A nanobody against a DUF768 domain-containing protein from Actinomycetota

The surface covered by the nanobody was mostly helical, rich in glutamate and interspersed with small and hydrophobic residues. It belonged to a DUF768 domain-containing protein from Actinomycetota, of which the sequence below may be just one domain. Every structure and every effect on binding described here was predicted by computation, not measured.

Target sequence: MSTSPDIAGKTEDRLIGFISKWLGRHMGNEELRRQIAGSGTEGLSPGQVEAVEELAEELDRVAPGERGHVEMVARETVEVLALGE

Starting nanobody (VHH): QVQLVESGGGLVQAGDSLRLSCAASGRTFNIRIMAWFRQAPGKEREFVAAIDLSDGITYYADSVRGRFTISKDNAKNTVNLRMNSLKSEDTAIYYCAARAFYYRRNRSSSTPFDYWGQGTQVTVSS

Predicted structure:
């Protein structure tokens, strides 16, 4: 994990940033999966962990470059991360 | 509980159009997303289309984009799938599915959708 030791932000904010880049098509499926793995879920609520893990799972299931229903899961995950703060 | 009932399936010829409907009943206040999946004999069930009931955003599988349209009827708590330019490859049982809002979900699901209908058959003859 390449997280800076002096980060003032929360795990939620880092993940929201990555997922938002993916939603905006500035990041591919594999890169998002790597960023989720690198950020981890430490500090997240159980519900937030479940949402992030669901997104990671769906990213693993789809063919490279396919978006489909993963977009709906990603948008929901951003909301769960933002509201759980 | 939420119950989903599909209707509108049938036998059509290639090139025809068909409209499927899915009516939701029960605790529908908790439902955020409604979707269509389909399964042909001997194949895995596959995503077709979804609509987020809260904001109207739609999602489509690449194989149906441009031919199928998902829409909602707010007054009737129903979701429709209009299928144009049907091909024999579209032959399948079509299932309606629903996903609750995050704070209302049963978090034990191994799929992104919590509720499923019994399906309606669509057969496209060539």
């Amino acid at each position: 994990m390449s997280t800076s030791p002096d980060i003032a932000g929360k795990t939620e904010d880092r993940l929201i940033g990555f997922i938002s880049k993916w939603l905006g098509r500035h990041m591919g499926n594999e890169e998002l999966r790597r960023q989720i793995a690198g950020s981890g879920t430490e500090g997240l609520s159980p519900g937030q962990v479940e949402a992030v893990e669901e997104l990671a799972e769906e990213l693993d299931r789809v063919a490279p470059g396919e978006r489909g229903h993963v977009e709906m899961v990603a948008r929901e995950t951003v909301e769960v991360l933002a509201l759980g703060e | 509980q939420v119950q989903l009932v599909e209707s509108g399936g049938g036998l059509v010829q290639a090139g025809d159009s068909l409209r499927l409907s899915c009516a939701a009943s029960g605790r529908t206040f908790n439902i955020r997303i409604m979707a269509w999946f389909r399964q042909a004999p001997g194949k895995e069930r596959e995503f077709v289309a979804a609509i987020d009931l809260s904001d109207g955003i739609t999602y489509y599988a690449d194989s149906v984009r441009g031919r199928f349209t998902i829409s909602k009827d707010n007054a009737k708590n129903t979701v429709n799938l209009r299928m144009n330019s049907l091909k024999s490859e579209d032959t399948a049982i079509y299932y309606c599915a629903a996903r609750a809002f995050y704070y209302r979900r049963n978090r034990s699901s191994s799929t992104p959708f919590d509720y499923w209908g019994q399906g309606t058959q669509v057969t496209v003859s060539s």

Residues are numbered sequentially along each chain, not by an antibody scheme. In the starting model, the nanobody reached the target with all three of its binding loops (CDR1, CDR2 and CDR3), while its framework residue Phe47 rested against the target's Gly68 and His69. Each mutant was made from, and compared with, the best design up to that point, called the baseline. All replacements were in the nanobody.

Mutant 1. Thr111Ile, in CDR3, ranked worse than the starting design. The threonine had only grazed the target's Glu54, and with isoleucine the complex could not be modelled with confidence. Trading a hydroxyl for more hydrocarbon may be unwelcome near an acidic surface, but so faint a contact did not explain the result.

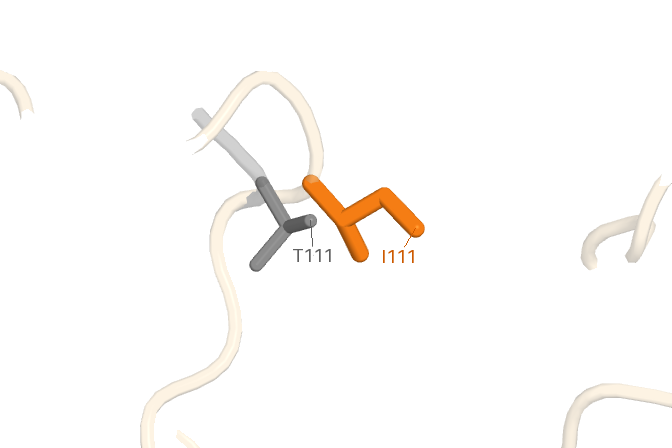
Thr111Ile, with no target residue close enough to be drawn; in the close-ups the old side chain is gray, the new one orange and target residues blue. Only one of the repeated predictions is pictured each time, with dashes for its possible hydrogen bonds; the text follows the consensus of the predictions, so the two can differ.

Mutant 2. Arg32Tyr, in CDR1, also ranked worse. The arginine had formed a salt bridge, a pairing of opposite charges, with the target's Glu79, and the mutant had no reliable pose. Tyrosine can donate a hydrogen bond but carries no positive charge, which was probably what this position needed.

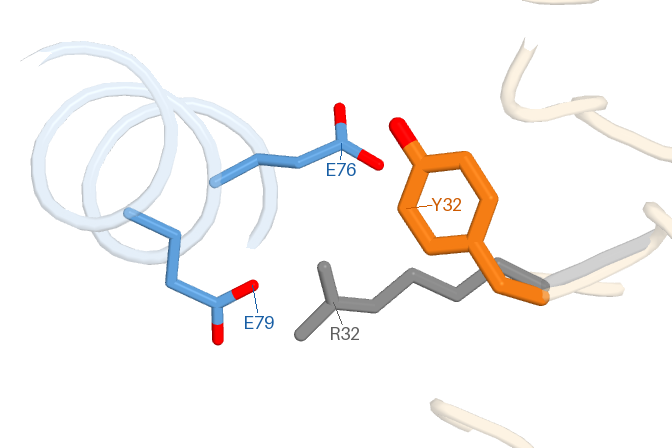
Arg32Tyr laid onto the baseline's pose, with the target's Glu76 and Glu79.

Mutant 3. With Arg32Gln, the design ranked below the baseline. Glutamine keeps some of arginine's flexibility and polarity, but it cannot form a salt bridge with the target's Glu79. The placement of the nanobody became uncertain, suggesting that a neutral hydrogen-bond donor was not enough.

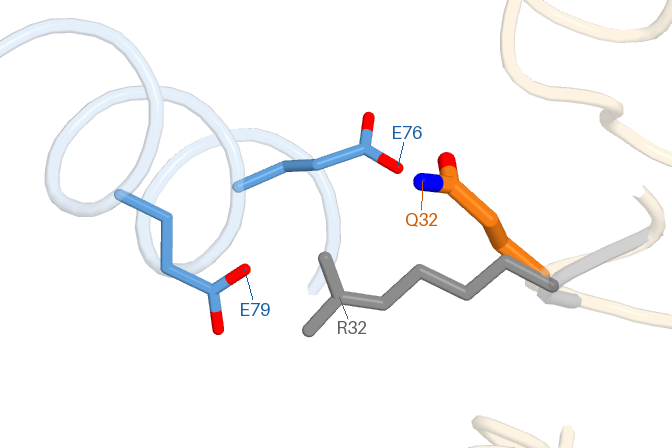
Arg32Gln laid onto the baseline's pose, beside the target's Glu76 and Glu79.

Mutant 4. Arg99His and Phe113Met, both in CDR3, together ranked worse. Arg99 had formed salt bridges with the target's Glu54 and Glu76, and both it and Phe113 had lain against the target's Met72. Histidine is shorter than arginine and mostly neutral, while methionine lacks phenylalanine's rigid ring. No dependable pose emerged, and either replacement could have been responsible.

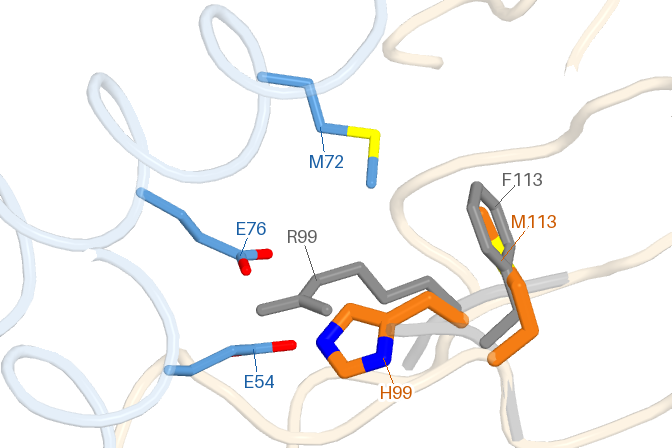
Arg99His and Phe113Met laid onto the baseline's pose, with the target's Glu54, Met72 and Glu76.

Mutant 5. Ile57Asp, in CDR2, ranked worse. The isoleucine had just brushed the target's Arg75, so an aspartate might have offered a charge partner, but the model gave no trustworthy arrangement of the two proteins. Added negative charge may have suited the acidic surface poorly, although the marginal contact left the cause open.

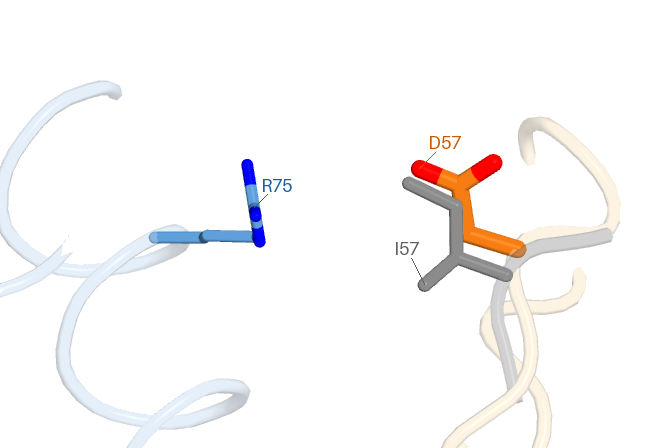
Ile57Asp, near the target's Arg75.

Mutant 6. The replacement Arg32Ser gave a worse-ranking design. Serine has neither the reach nor the charge to reproduce the salt bridge with the target's Glu79, and the pose was unresolved. Aromatic, amide and small polar side chains had now all fared alike here, pointing to the loss of arginine as the common cause.

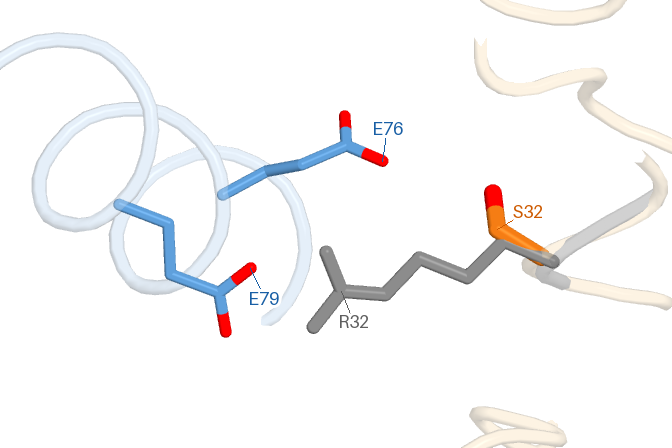
Arg32Ser laid onto the baseline's pose, with the target's Glu76 and Glu79.

Mutant 7. Ile33Met, in CDR1, ranked worse as well. The isoleucine had sat against the target's Met72, whereas the mutant could not be placed with confidence. Both side chains are hydrophobic, so shape may have mattered: flexible methionine offers a less defined packing surface than branched isoleucine.

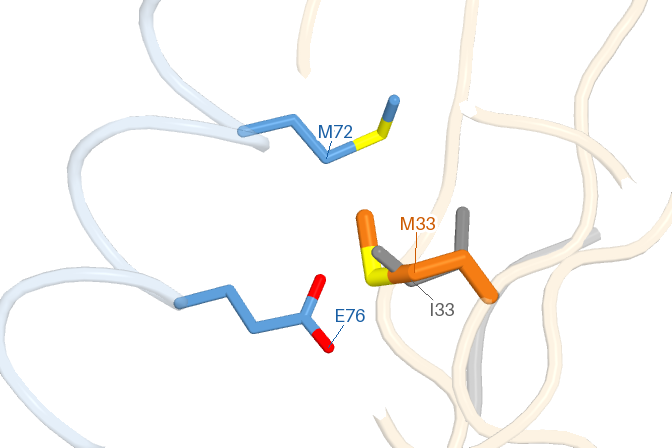
Ile33Met, with the target's Met72 and Glu76.

Mutant 8. Ile33Tyr in CDR1, combined with Tyr102Lys in CDR3, ranked far better and became the baseline. Tyr33 kept the contact with the target's Met72, now using a rigid ring. Tyr102 had leaned only on the target's Val80, while Lys102 lay against Ala51, Glu76 and Val80 and formed a salt bridge with Glu54. Lysine plausibly suited this spot because its hydrocarbon stem can cover nonpolar residues while its charged tip reaches a glutamate. The gain came despite the loss of a backbone hydrogen bond between the nanobody's Ser110 and the target's Arg61. Neither replacement was tested alone, so the credit belonged to the pair.

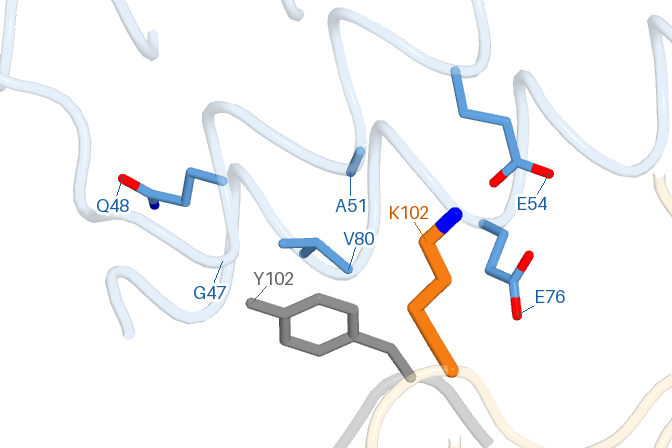
Tyr102Lys, among the target's Gly47, Gln48, Ala51, Glu54, Glu76 and Val80.

Mutant 9. Against the new baseline, Arg99Ser ranked far worse. Serine could reproduce neither the salt bridges to the target's Glu54 and Glu76 nor the packing against Met72, and no credible pose remained. This single replacement showed that Arg99 mattered in its own right, even with Lys102 available to pair with Glu54.

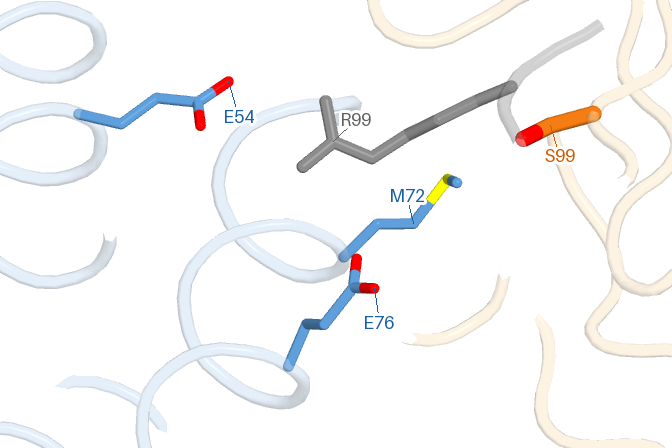
Arg99Ser, with the target's Glu54, Met72 and Glu76.

Mutant 10. Tyr59His, in CDR2, ranked far worse. The tyrosine had spread across the target's Glu71, Met72 and Arg75 and made a hydrogen bond to Arg75. With histidine, the binding arrangement was uncertain. Its smaller, more polar ring probably covered this patch less well.

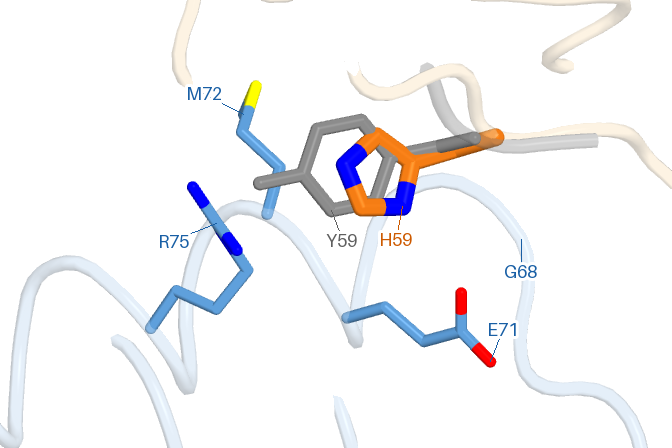
Tyr59His, facing the target's Gly68, Glu71, Met72 and Arg75.

Mutant 11. The pair Tyr33Gln and Tyr59Phe ranked far below the baseline. Glutamine removed the CDR1 ring that had rested on the target's Met72. Phenylalanine kept the ring at position 59 but lacked the hydroxyl for hydrogen bonding to the target's Arg75. The mutant had no well-defined pose, and with two replacements at once it did not establish that the hydroxyl was required.

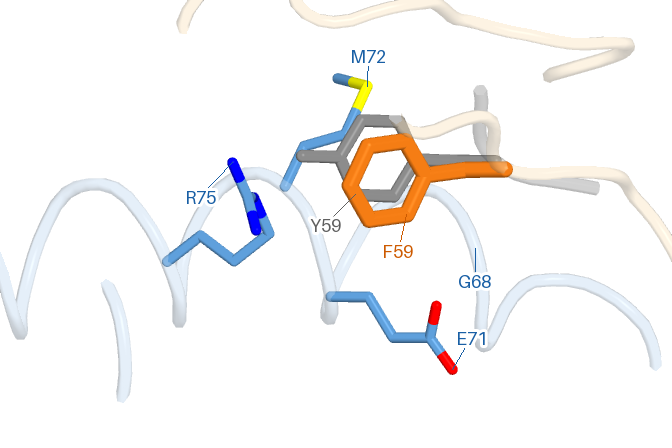
Tyr59Phe, with the target's Gly68, Glu71, Met72 and Arg75.

Mutant 12. A far worse ranking followed Tyr59Asp together with Arg105Lys in CDR3. Aspartate replaced a broad packing surface with a short acid at a site that included the target's Glu71. Lysine kept the charge with which Arg105 had paired with the target's Glu54, though it offers fewer hydrogen-bonding options. Aspartate was chemically the more drastic change, but the complex was too uncertain to show what either residue did.

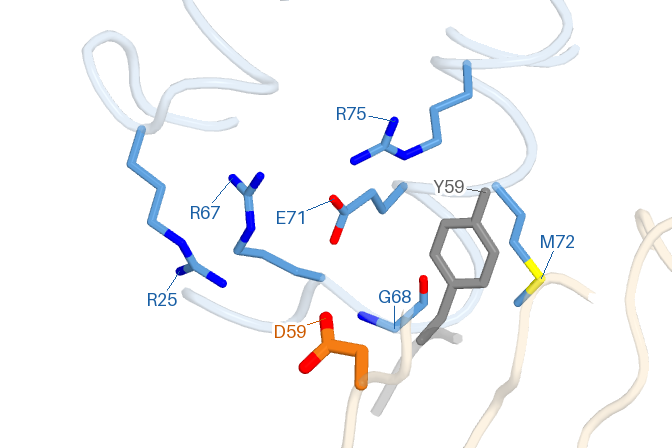
Tyr59Asp, with the target's Arg25, Arg67, Gly68, Glu71, Met72 and Arg75.

Mutant 13. Tyr59Ile with Arg105Thr ranked worse. Ile59 still lay against the target's Glu71 and Met72 but lost both the packing and the hydrogen bond with Arg75. Thr105 gave up the salt bridge to the target's Glu54 and only skimmed Glu50. The backbone hydrogen bond from the nanobody's Ser110 to the target's Arg61 returned, without making up the difference. Since this mutant still had a defined pose, hydrophobic bulk may have done part of Tyr59's job, and a positive charge at 105 was not essential for docking in the model.

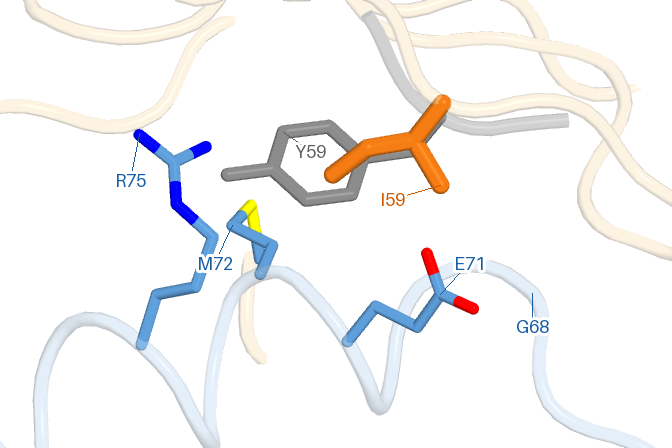
Tyr59Ile, against the target's Gly68, Glu71, Met72 and Arg75.

Mutant 14. Tyr59Asn, combined with Pro112Asn in CDR3, ranked far worse. The tyrosine had covered the target's Glu71, Met72 and Arg75, and the proline had rested on its Glu58 and His69. No reliable pose was found with the two asparagines. Both offered less nonpolar surface, and losing proline may also have loosened the loop, but these effects could not be separated.

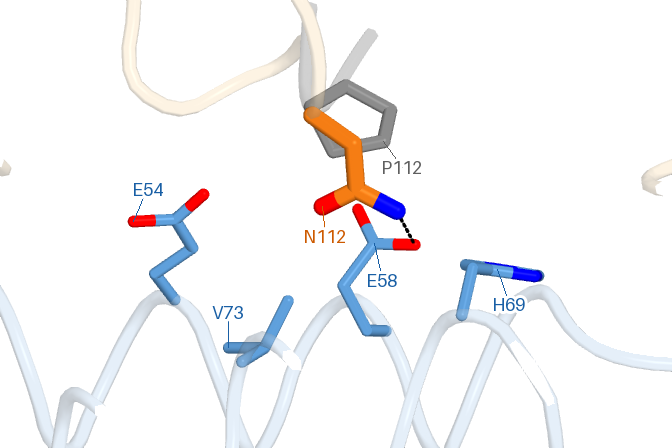
Pro112Asn, with the target's Glu54, Glu58, His69 and Val73.

Mutant 15. Arg32His and Phe113Asn together ranked far worse. Histidine, being shorter and largely uncharged, was an unlikely substitute in the salt bridge with the target's Glu79, and asparagine removed the ring that had met the target's Met72. The nanobody's position was left in doubt. This agreed with the earlier results at position 32, although Phe113Asn may have contributed.

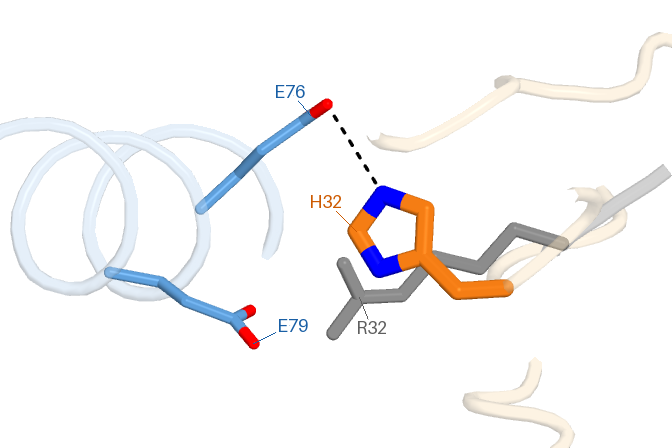
Arg32His, near the target's Glu76 and Glu79.

Mutant 16. Tyr103Lys, in CDR3, ranked better and was carried forward in the baseline. The tyrosine had made no consistent contact with the target, whereas the lysine lay against the target's Glu85 and formed a salt bridge with it. The predicted gain probably came from giving an acidic residue a partner without sacrificing an existing contact.

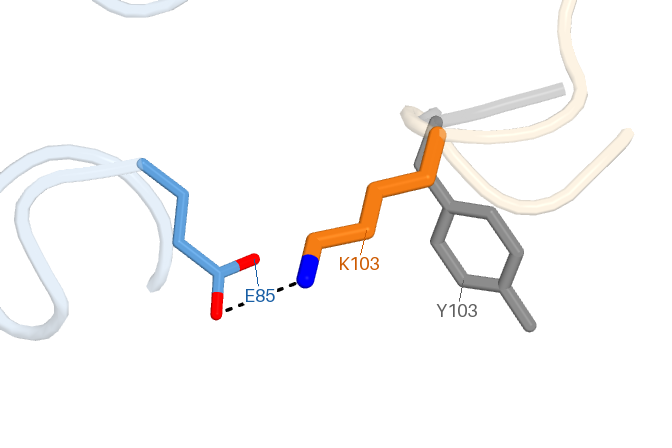
Tyr103Lys, with the target's Glu85.

Mutant 17. Lys103Pro with Pro112Tyr ranked far worse. Pro103 lost the salt bridge to the target's Glu85 and made no lasting contact of its own. Pro112 had touched only the target's Glu58 in this baseline, while Tyr112 lay against Glu54, Glu58, Met72 and Val73 and made a hydrogen bond to Glu76. Meanwhile, the nanobody's Arg99 stopped packing against Met72, and its Lys102 against Glu76. The large ring may have crowded these residues, or moving a proline may have reshaped CDR3. Either way, more contacts at one position did not make a better design.

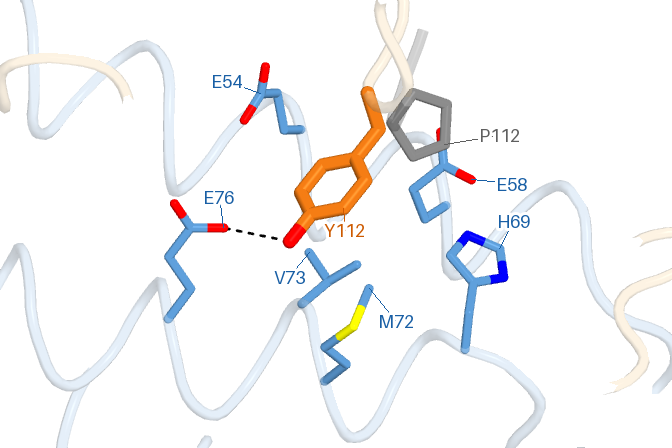
Pro112Tyr, among the target's Glu54, Glu58, His69, Met72, Val73 and Glu76.

Mutant 18. Ile57Thr in CDR2 and Phe113Tyr in CDR3 together ranked better, and both were kept. Thr57, like the isoleucine, scarcely reached the target's Arg75. Phe113 had rested on the target's Met72, whereas Tyr113 lay against His69 and made a hydrogen bond to it, a role suited to a ring with a hydroxyl. Elsewhere, the nanobody's framework residue Asp62 gained packing and a backbone hydrogen bond with the target's Glu66, although this brought two negative charges close together. Tyr59 lost its hydrogen bond to Arg75, so that bond appeared dispensable here. Tyr113 had the more visible new contacts, but its effect was not isolated from that of Thr57.

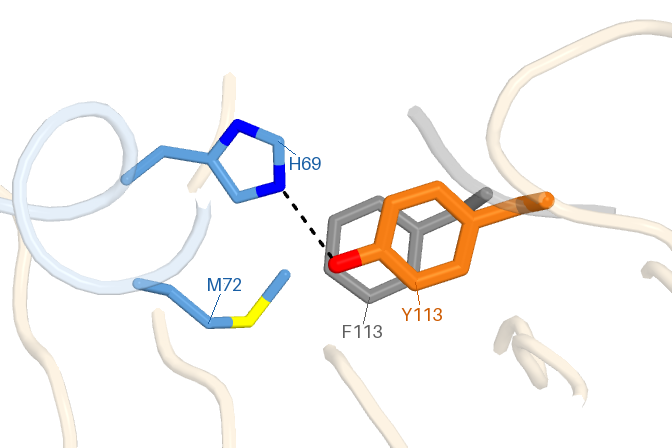
Phe113Tyr, with the target's His69 and Met72.

The best design overall was mutant 18, which carried Ile33Tyr, Ile57Thr, Tyr102Lys, Tyr103Lys and Phe113Tyr. It ranked far better than the starting nanobody, and its interface was predicted with confidence.

Final nanobody: QVQLVESGGGLVQAGDSLRLSCAASGRTFNIRYMAWFRQAPGKEREFVAAIDLSDGTTYYADSVRGRFTISKDNAKNTVNLRMNSLKSEDTAIYYCAARAFKKRRNRSSSTPYDYWGQGTQVTVSS

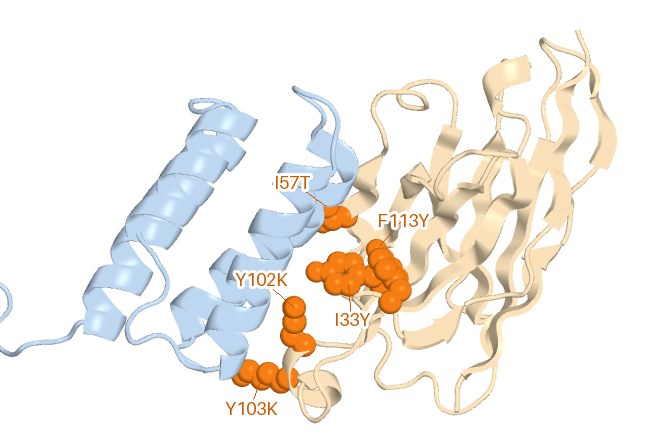
The whole final complex, with the target in pale blue, the nanobody in pale orange and the side chains that differ from the start as orange spheres.

Above all, the predictions favored long, positively charged side chains facing the target's glutamates. The nanobody's Arg32 paired with Glu79, its Arg99 with Glu54 and Glu76, and its Lys102 and Arg105 with Glu54. Single replacements supported the importance of Arg32 and Arg99, while positions 102 and 105 were changed only in pairs. Lysine was also favored at 103, although its salt bridge to the target's Glu85 was not among the contacts of the final model.

Alongside these charges, the predictions favored aromatic rings. The nanobody's Tyr33 covered the target's Met72 and Glu76, its Tyr59 covered Glu71, Met72 and Arg75, and its Tyr113 met His69. Framework Phe47, never varied, lay on the target's Gly68 and His69. The changes to avoid, as modelled, were removing the arginine at 32 or 99, replacing Tyr59 with a smaller polar residue, and introducing methionine at 33, aspartate at 57 or isoleucine at 111. Replacing Pro112 or losing the ring at 33 or 113 also called for caution, though that evidence came only from double mutants.